# Antibody Fv replacements against a RelE/ParE family toxin

The target is a RelE/ParE family toxin from a type II toxin-antitoxin system of Bacillales. The binding site is mostly helical, with a short strand near the N-terminus at one edge.

Target sequence: MVKIKWSLPAVKDLEEKCTYIAQDSNEYARMFAQRIIETIESVAVFPLSGRVAPEMKNETIGEKIYSNYRIIYQINNENIEIVRIIHNARELSKLDQ

Starting Fv: VH: EVQLQESGAELMKPGASVKISCKATGYTSTVYPIEWIKQRPGHSLEWIGEIILLFSFTYYNEKVKGKVTFTADASSNTAYMQLSSLTSEDSAVYYCARLLNGSNYWGQGTTLTVSS VL: DIELTQSPATLSVTPGDSVSLSCRASQSVNNRLHWYQQKSHESPRLLIKYASTLDSGIPSRFSGSGSGTDFTLSINSVETEDFGVYFCQQDYGFIPTFGGGTKLDIK

Co-folded model of the target and the binder:
Amino acid sequence: MVKIKWSLPAVKDLEEKCTYIAQDSNEYARMFAQRIIETIESVAVFPLSGRVAPEMKNETIGEKIYSNYRIIYQINNENIEIVRIIHNARELSKLDQ
Amino acid sequence: EVQLQESGAELMKPGASVKISCKATGYTSTVYPIEWIKQRPGHSLEWIGEIILLFSFTYYNEKVKGKVTFTADASSNTAYMQLSSLTSEDSAVYYCARLLNGSNYWGQGTTLTVSS
Amino acid sequence: DIELTQSPATLSVTPGDSVSLSCRASQSVNNRLHWYQQKSHESPRLLIKYASTLDSGIPSRFSGSGSGTDFTLSINSVETEDFGVYFCQQDYGFIPTFGGGTKLDIK
Repeated sequence: MVKIKWSLPAVKDLEEKCTYIAQDSNEYARMFAQRIIETIESVAVFPLSGRVAPEMKNETIGEKIYSNYRIIYQINNENIEIVRIIHNARELSKLDQ
Repeated sequence: EVQLQESGAELMKPGASVKISCKATGYTSTVYPIEWIKQRPGHSLEWIGEIILLFSFTYYNEKVKGKVTFTADASSNTAYMQLSSLTSEDSAVYYCARLLNGSNYWGQGTTLTVSS
Repeated sequence: DIELTQSPATLSVTPGDSVSLSCRASQSVNNRLHWYQQKSHESPRLLIKYASTLDSGIPSRFSGSGSGTDFTLSINSVETEDFGVYFCQQDYGFIPTFGGGTKLDIK
């Protein structure tokens, strides 16, 4: 099992999504946070279980899907870094700009 | 790996307030929730709620609304639970834990005794 | 909230006996049902996660089965170290809940 490291953008993404959902439902905001973290921990067990982010075309950048969200991560030698948590319809290429 | 260390036992009078701490070590990230669980003598476990340390996102069990307040100090990886207006029904062992993914990280428990 | 009902409340056995402990949920929790052991004056210890997966370091005489609403923890050939209280816990609903526990006593 590799260690998980959270980038500052990914932390901010999680906080913003939780805050947005909580405007309508604290229950769903809690559940969302739990399921996102749970999905991320599954990557620590099987780092190659995700797929290559199609728009990045880079084997060290993977993604996992939860609901309508994409969890973008970088596979490093000693850890996996969570890079972003973005809505499924959002293009990853906007992260580079 | 992950270790959760709670503050020591407390003996309190009715009507007082108490603050229990839970320090997490062995983690590289504070986005994981610290959960709080109450166990009265001879009773089962009751989930009180949680806080995500890094941005202080809180969720409380409806049953404890108004009794309990969570705070955090992300720089020291420490969560706090404050219990107010203590009664004898608040006498219990209080655990901090991480139950996510069926995890096995529990503090040693903090015994709170509220004298009658 | 999802209620978990454990039975029996107390089970008295002789070491070497095989036993089964029941946990029933008030609504489906799929496989999100976990089993803990708690000995006197100790924190709970995770035994089984996701209904049937042994946690690391747990003896193979422990096993879990079930899905949905009906779950069973089995101990094949009880050892003296196994006496204590057993709790089921679900995390499918909006909040986690625990069963009332089954006390495993020596006969």

All structures and binding effects described here are computed, and none is measured. Each step modifies the template, meaning the best design up to that point. Binder residues are marked VH or VL and numbered sequentially along each chain, not by an antibody scheme; unmarked residues belong to the target.

## Step 1: VH Phe55→Leu

With VH Phe55→Leu, the binder likely ranks above the template. In CDR-H2, the phenylalanine lies against Leu14 and Glu15; leucine keeps both and also reaches Val11. Nearby, VH Ser29 gains a hydrogen bond to Trp6, and contacts with Val11 and Ile37 are redistributed. The benefit may come from this local resettling rather than from smaller size. The replacement is carried forward.

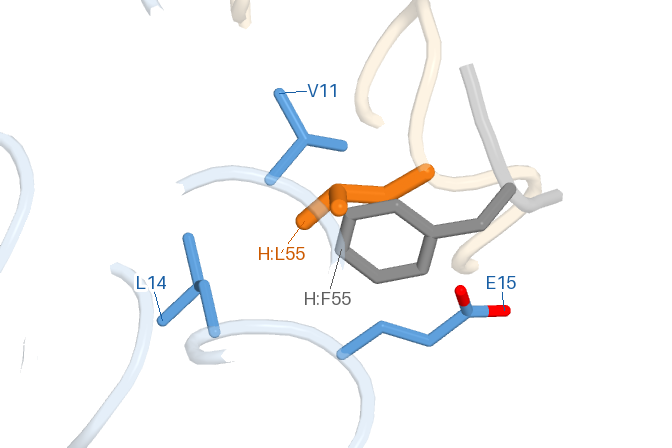
VH Phe55→Leu beside Val11, Leu14 and Glu15, with the old side chain gray, the new one orange and target residues blue. Here and below, any dashes link polar atoms that lie close in one sampled model; a bond that most other predictions lack is treated as absent in the text.

## Step 2: VL Asp91→Asn and VL Phe94→Gly

These CDR-L3 replacements may leave the binder about as potent at binding as the template. VL Asn91 preserves the backbone hydrogen bond to Arg35. VL Gly94 gives up the ring's contacts with Glu27, Tyr28 and Met31, but its backbone bonds to Glu27 as well as Arg30, possibly compensating. Neither is kept.

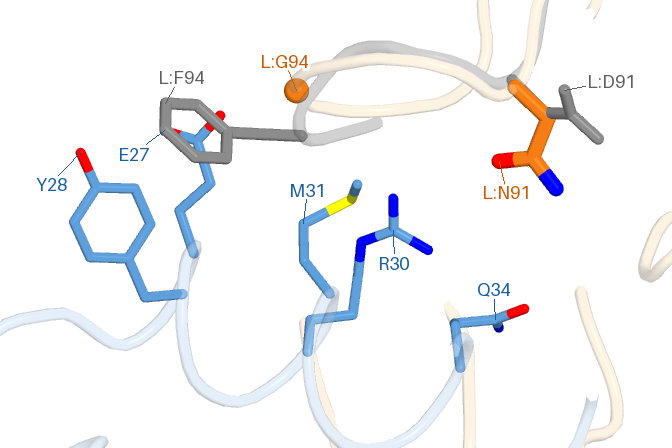
VL Phe94→Gly and VL Asp91→Asn with Glu27, Tyr28, Arg30, Met31 and Gln34.

## Step 3: VL Pro96→Glu

Given VL Pro96→Glu, predicted binding drops sharply. The CDR-L3 proline only grazes Arg30, and the variant cannot be placed reliably on the target. Glutamate might seem a natural partner for arginine, but VH Glu35 and VH Glu50 already serve that role. A further acid may crowd them, or the loop may need proline's rigidity. The proline stays.

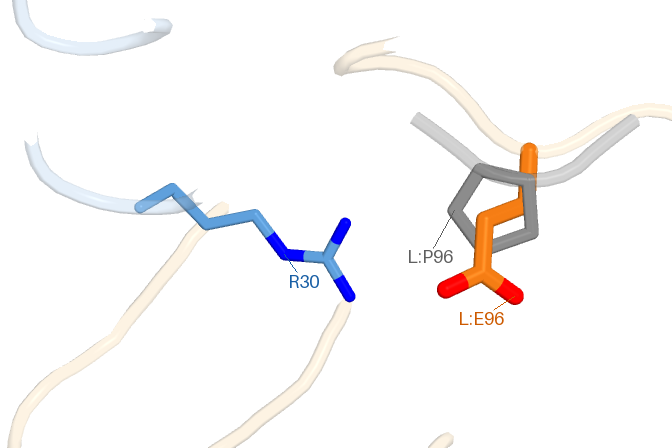
VL Pro96→Glu near Arg30, with the variant laid onto the earlier design's pose.

## Step 4: VL Asp91→Ala

What VL Asp91→Ala is expected to do to binding is reduce it greatly. The backbone hydrogen bond to Arg35 disappears, the pose shifts, and the salt bridge from VH Glu35 to Arg30 is lost. Since asparagine is tolerated in step 2, a polar side chain, charged or not, may hold this loop in place. The template is unchanged.

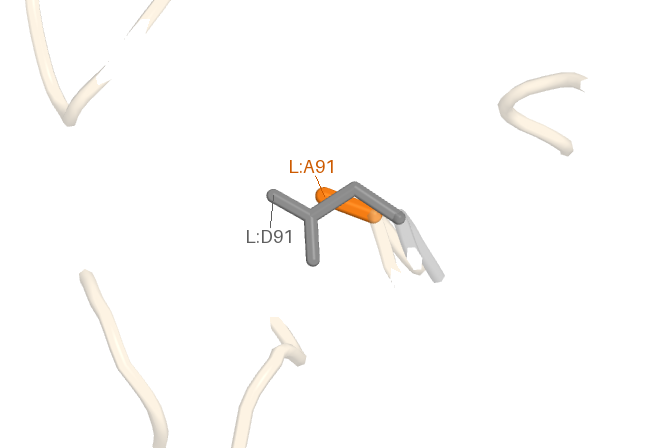
VL Asp91→Ala, with no target residue close enough to be drawn.

## Step 5: VH Ser29→Trp and VH Tyr59→Ser

If these replacements are introduced, the predicted verdict for binding is little change. In CDR-H1, VH Trp29 loses the serine's hydrogen bond to Trp6 and finds no lasting partner. VH Ser59 trades the tyrosine's contacts with Asn26 and Glu27 for a hydrogen bond to Asn26, while still meeting Arg30. Losses and gains may offset each other, and neither replacement is kept.

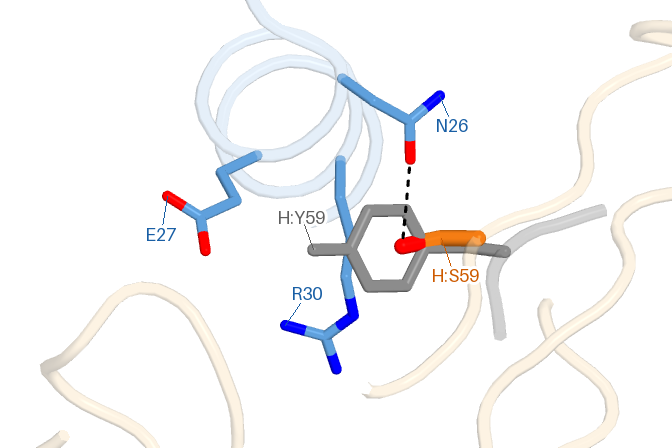
VH Tyr59→Ser beside Asn26, Glu27 and Arg30.

## Step 6: VH Thr30→Pro

Introducing VH Thr30→Pro keeps predicted affinity about where it is. The CDR-H1 threonine sits at the fringe of Ile4 and Trp6, whereas proline rests against Trp6. Proline rings often pair well with aromatic side chains, but this contact brings no evident advantage and is not adopted.

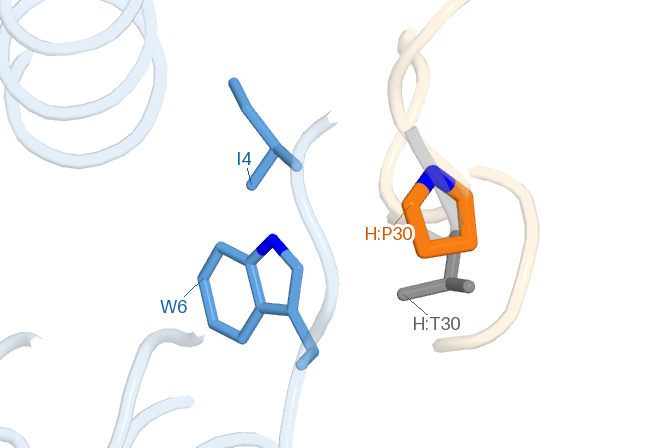
VH Thr30→Pro beside Ile4 and Trp6.

## Step 7: VH Asn101→Arg

With VH Asn101→Arg, the binder likely ranks alongside the template. The CDR-H3 asparagine touches Glu38 and hydrogen-bonds to its backbone; arginine keeps only the touch. No salt bridge forms despite the acidic surroundings, which may be why the charge adds nothing. The asparagine stays.

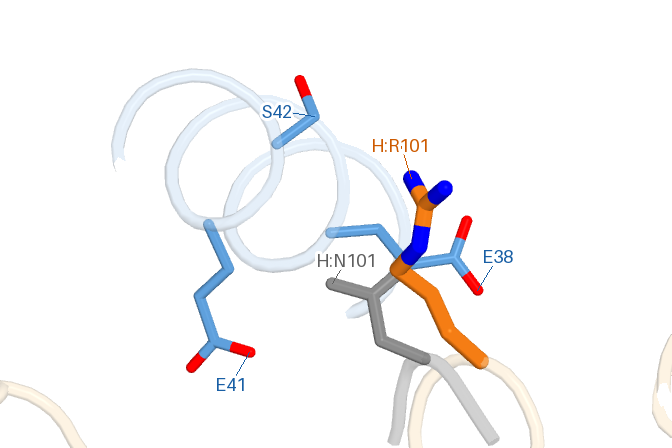
VH Asn101→Arg near Glu38, Glu41 and Ser42.

## Step 8: VH Leu53→Pro and VH Leu54→Ile

This CDR-H2 pair may render the binder more potent at binding than the template. VH position 53 has no lasting target contact before or after, VH position 54 loses a marginal one with Val11, and VH Ile52 loosens from Ile37. The contacts do not explain the gain. Proline and β-branched isoleucine both restrict the backbone and might steady the loop, but neither can be credited alone. Both are carried forward.

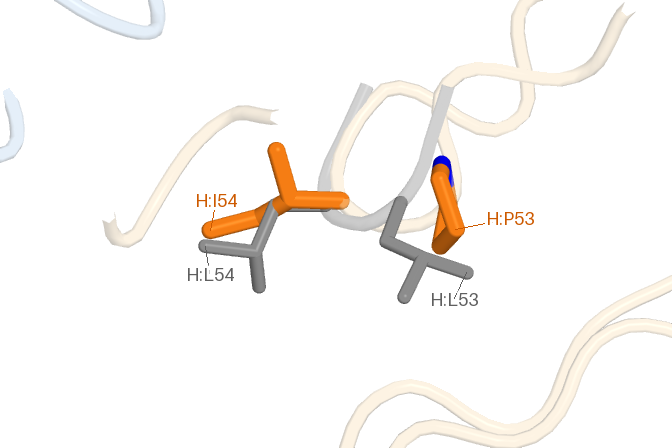
VH Leu54→Ile and VH Leu53→Pro, with no target residue close enough to be drawn.

## Step 9: VL Tyr92→Trp

Given VL Tyr92→Trp, predicted binding stays level. The CDR-L3 tyrosine makes a backbone hydrogen bond to Arg35, while tryptophan merely brushes Met31 and Arg35. The larger ring apparently finds little surface to cover and is not kept.

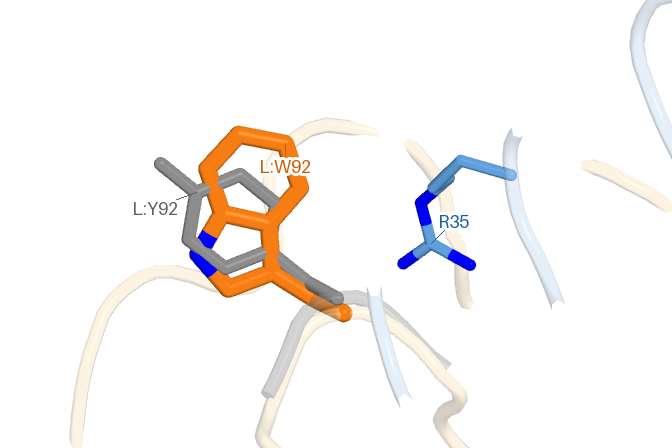
VL Tyr92→Trp beside Arg35.

## Step 10: VH Val31→Ile

What VH Val31→Ile does to modelled binding is essentially nothing. Both side chains lie against Trp6 and Ile37, so this nonpolar patch seems to accept an extra methylene without rewarding it. The valine stays.

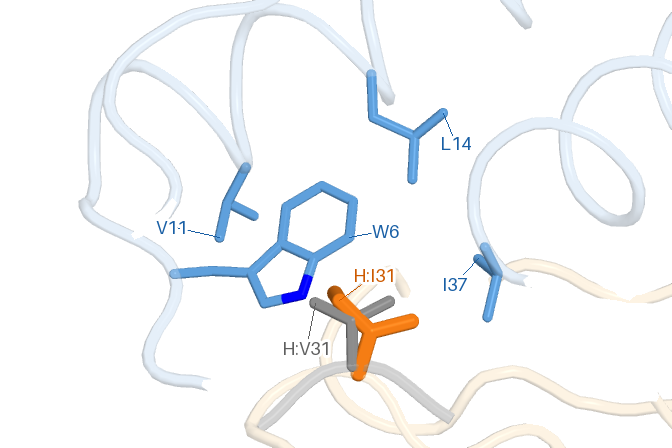
VH Val31→Ile among Trp6, Val11, Leu14 and Ile37.

## Step 11: VL Phe94→Asn

If VL Phe94→Asn is introduced, the predicted verdict is impaired binding. Asparagine touches and hydrogen-bonds to Glu27 and retains the backbone bond to Arg30, but leaves Tyr28 and Met31. The salt bridge from VH Glu35 to Arg30 also breaks. Because glycine is tolerated in step 2, alongside another replacement, losing the ring may not be the whole cause; asparagine may disturb the arrangement around Arg30. It is not adopted.

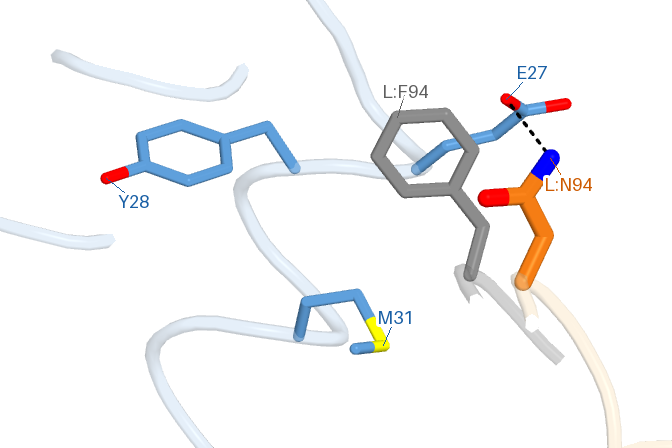
VL Phe94→Asn beside Glu27, Tyr28 and Met31.

## Step 12: VH Phe57→Ile and VH Asn101→Lys

Introducing these replacements lowers predicted affinity. The CDR-H2 phenylalanine covers Cys18, Ala29 and Arg30, whereas isoleucine only skims Cys18. VH Lys101 loses the contact with Glu38, and CDR-H1 loses hydrogen bonds to the backbone of Ile4 and Trp6. The missing ring is a plausible cause, though the lysine may contribute. Neither is kept.

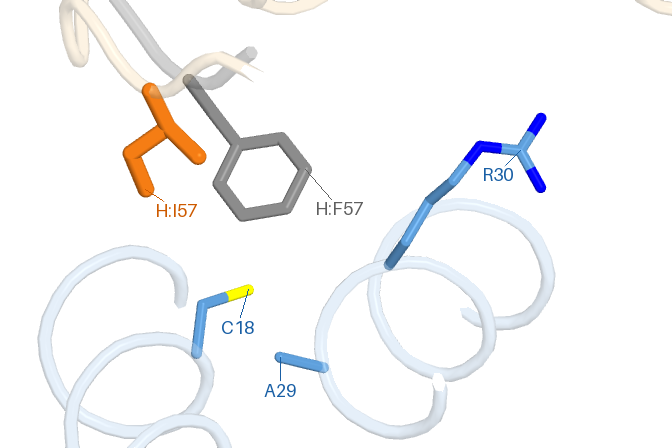
VH Phe57→Ile beside Cys18, Ala29 and Arg30.

## Step 13: VH Ile52→Met

With VH Ile52→Met, the binder likely ranks below the template. Methionine settles against Ala33 and Ile37, which the CDR-H2 isoleucine hardly reaches, but VL Tyr50 loses its hydrogen bond to Glu38. The longer, more flexible side chain may gain its contacts at the expense of fit elsewhere. The isoleucine stays.

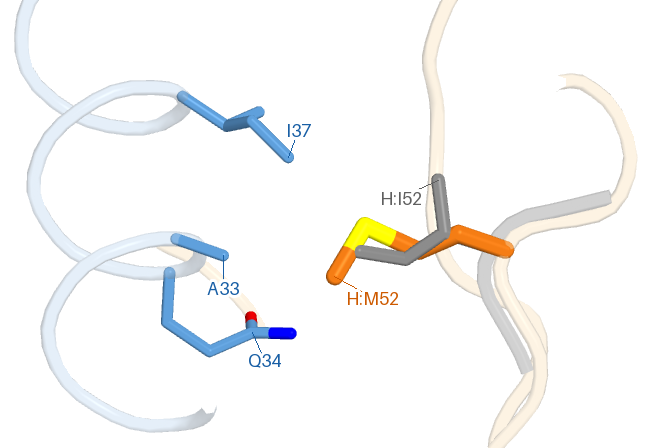
VH Ile52→Met beside Ala33, Gln34 and Ile37.

## Step 14: VH Asn101→Arg and VL Gly93→Val

Together these may render the binder far less potent at binding. VH Arg101 loses touch with Glu38, while VL Val93 grazes Glu27 as well as the glycine's neighbor Met31. The salt bridge from VH Glu35 to Arg30 and the contact of VL Phe94 with Tyr28 are lost. The arginine alone is neutral on the earlier template of step 7, so suspicion falls on valine, which may distort CDR-L3. Neither is kept.

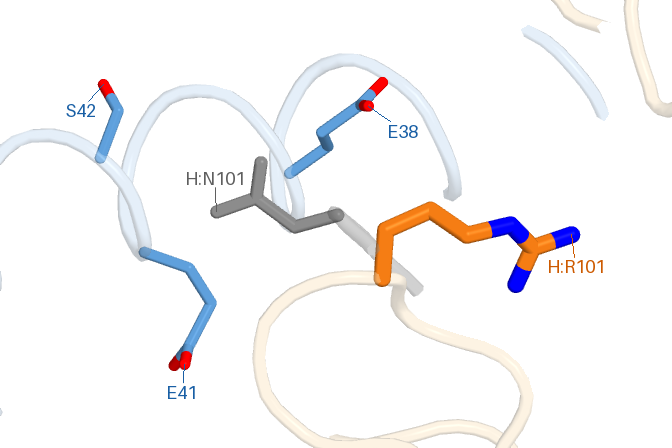
VH Asn101→Arg near Glu38, Glu41 and Ser42.

## Step 15: VH Pro33→Ile and VH Phe57→Asp

Given these replacements, predicted binding falls steeply. In the template, VH Pro33 meets Ile37, and VH Phe57 covers Cys18, Ala29 and Arg30; the variant yields no dependable complex. Aspartate would bring charge to a largely nonpolar patch, and isoleucine could reshape CDR-H1, but the effects cannot be separated. The template is unchanged.

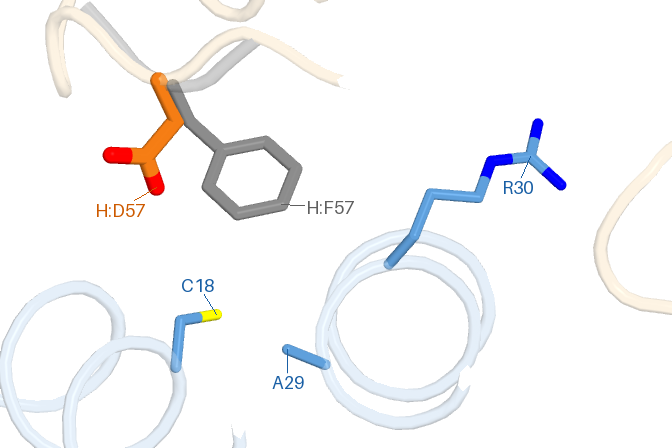
VH Phe57→Asp near Cys18, Ala29 and Arg30, with the variant laid onto the earlier design's pose.

## Step 16: VH Leu55→Trp and VH Gly102→Leu

What this pair is expected to do to binding is improve it. VH Trp55 retains Leu14 and Glu15 and extends to Cys18. In CDR-H3, VH Leu102 lies against Glu41, Ser42 and Val45, where glycine has no lasting contact. CDR-H1 also rearranges, with VH Tyr27 engaging Lys3 and Ile4 as VH Thr28 and VH Thr30 lose their hydrogen bonds to the target backbone. Broader burial plausibly underlies the gain, though neither replacement is tested alone. Both are carried forward.

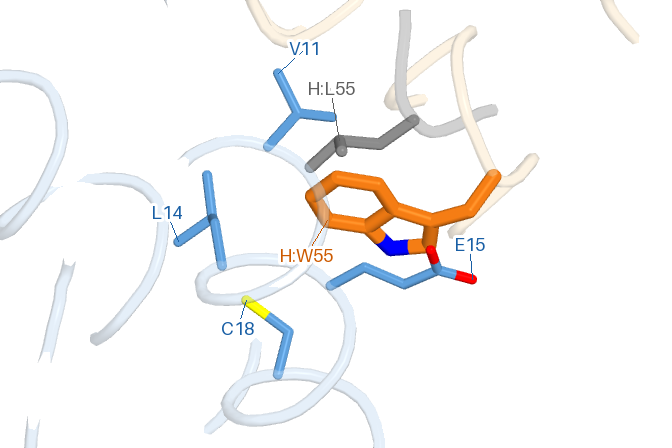
VH Leu55→Trp beside Val11, Leu14, Glu15 and Cys18.

## Step 17: VH Tyr27→Leu

If VH Tyr27→Leu is introduced, the predicted verdict is severe impairment. The tyrosine rests on Lys3 and Ile4 and hydrogen-bonds to the Ile4 backbone; leucine does neither. Losses spread to contacts with Trp6, Ile37 and Arg30, suggesting that the tyrosine anchors CDR-H1 on the strand. It stays.

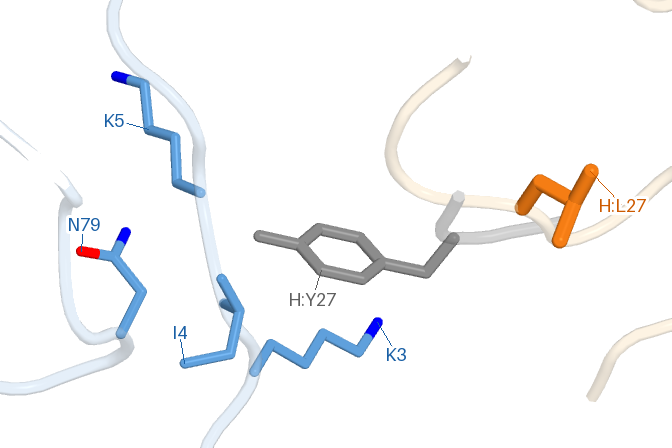
VH Tyr27→Leu near Lys3, Ile4, Lys5 and Asn79.

## Step 18: VH Tyr59→Thr

Introducing VH Tyr59→Thr leaves predicted affinity about the same. Threonine keeps contact with Glu27 and Arg30 and hydrogen-bonds to Asn26, which neighboring CDR-H2 residues also engage. These gains may balance the loss of the salt bridge from VH Glu35 to Arg30 and of the hydrogen bond from VH Tyr32 to Glu41. The tyrosine stays.

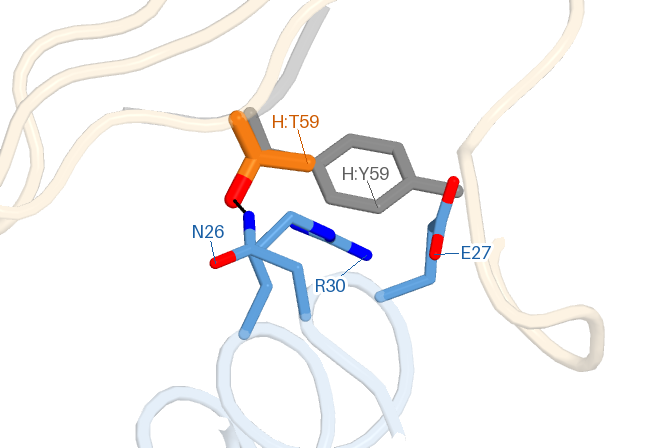
VH Tyr59→Thr beside Asn26, Glu27 and Arg30.

## The resulting design

The best design is that of step 16, which differs from the start by VH Leu53→Pro, Leu54→Ile, Phe55→Trp and Gly102→Leu. It is predicted to bind far better than the starting Fv, and its interface is modelled with confidence.

Final Fv: VH: EVQLQESGAELMKPGASVKISCKATGYTSTVYPIEWIKQRPGHSLEWIGEIIPIWSFTYYNEKVKGKVTFTADASSNTAYMQLSSLTSEDSAVYYCARLLNLSNYWGQGTTLTVSS VL: DIELTQSPATLSVTPGDSVSLSCRASQSVNNRLHWYQQKSHESPRLLIKYASTLDSGIPSRFSGSGSGTDFTLSINSVETEDFGVYFCQQDYGFIPTFGGGTKLDIK

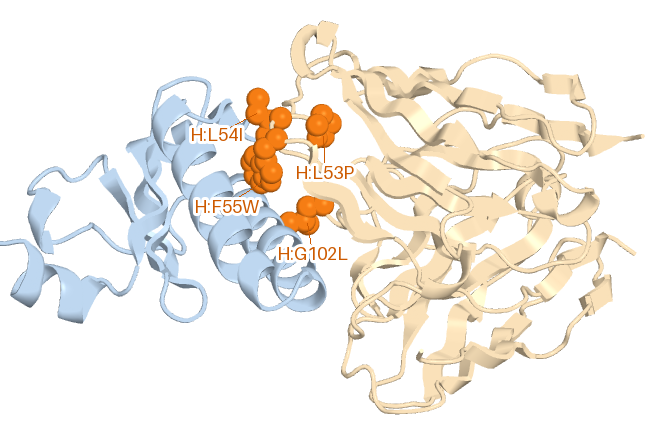
The whole final complex, with the target pale blue, the binder pale orange and side chains that differ from the start as orange spheres.

## What this target wants from a binder

The predictions favor nonpolar coverage of the helices: VH Trp55 over Leu14, Glu15 and Cys18, an aromatic ring at VH 57 against Ala29 and Arg30, and leucines at VH 100 and 102 spanning Ile37 to Val45. On the strand, they favor VH Tyr27, which combines a ring with hydrogen bonding.

Polar contacts center on Arg30, paired with VH Glu35 and VH Glu50. The VH Glu35 bridge is lost in several weaker variants, though also in a neutral one. Glu38 is met by VL Arg32 and VL Tyr50, and Glu41 by VH Tyr32 and VH Ser103.

The models also favor proline and isoleucine together at VH 53 and 54, and keeping VH Ile52, VL Pro96, probably VL Gly93, and a polar residue at VL 91. VH 30, 31 and 59 and VL 92 tolerate the replacements tried. They disfavor asparagine at VL 94 and a further acid near Arg30, and give no reward for positive charge at VH 101.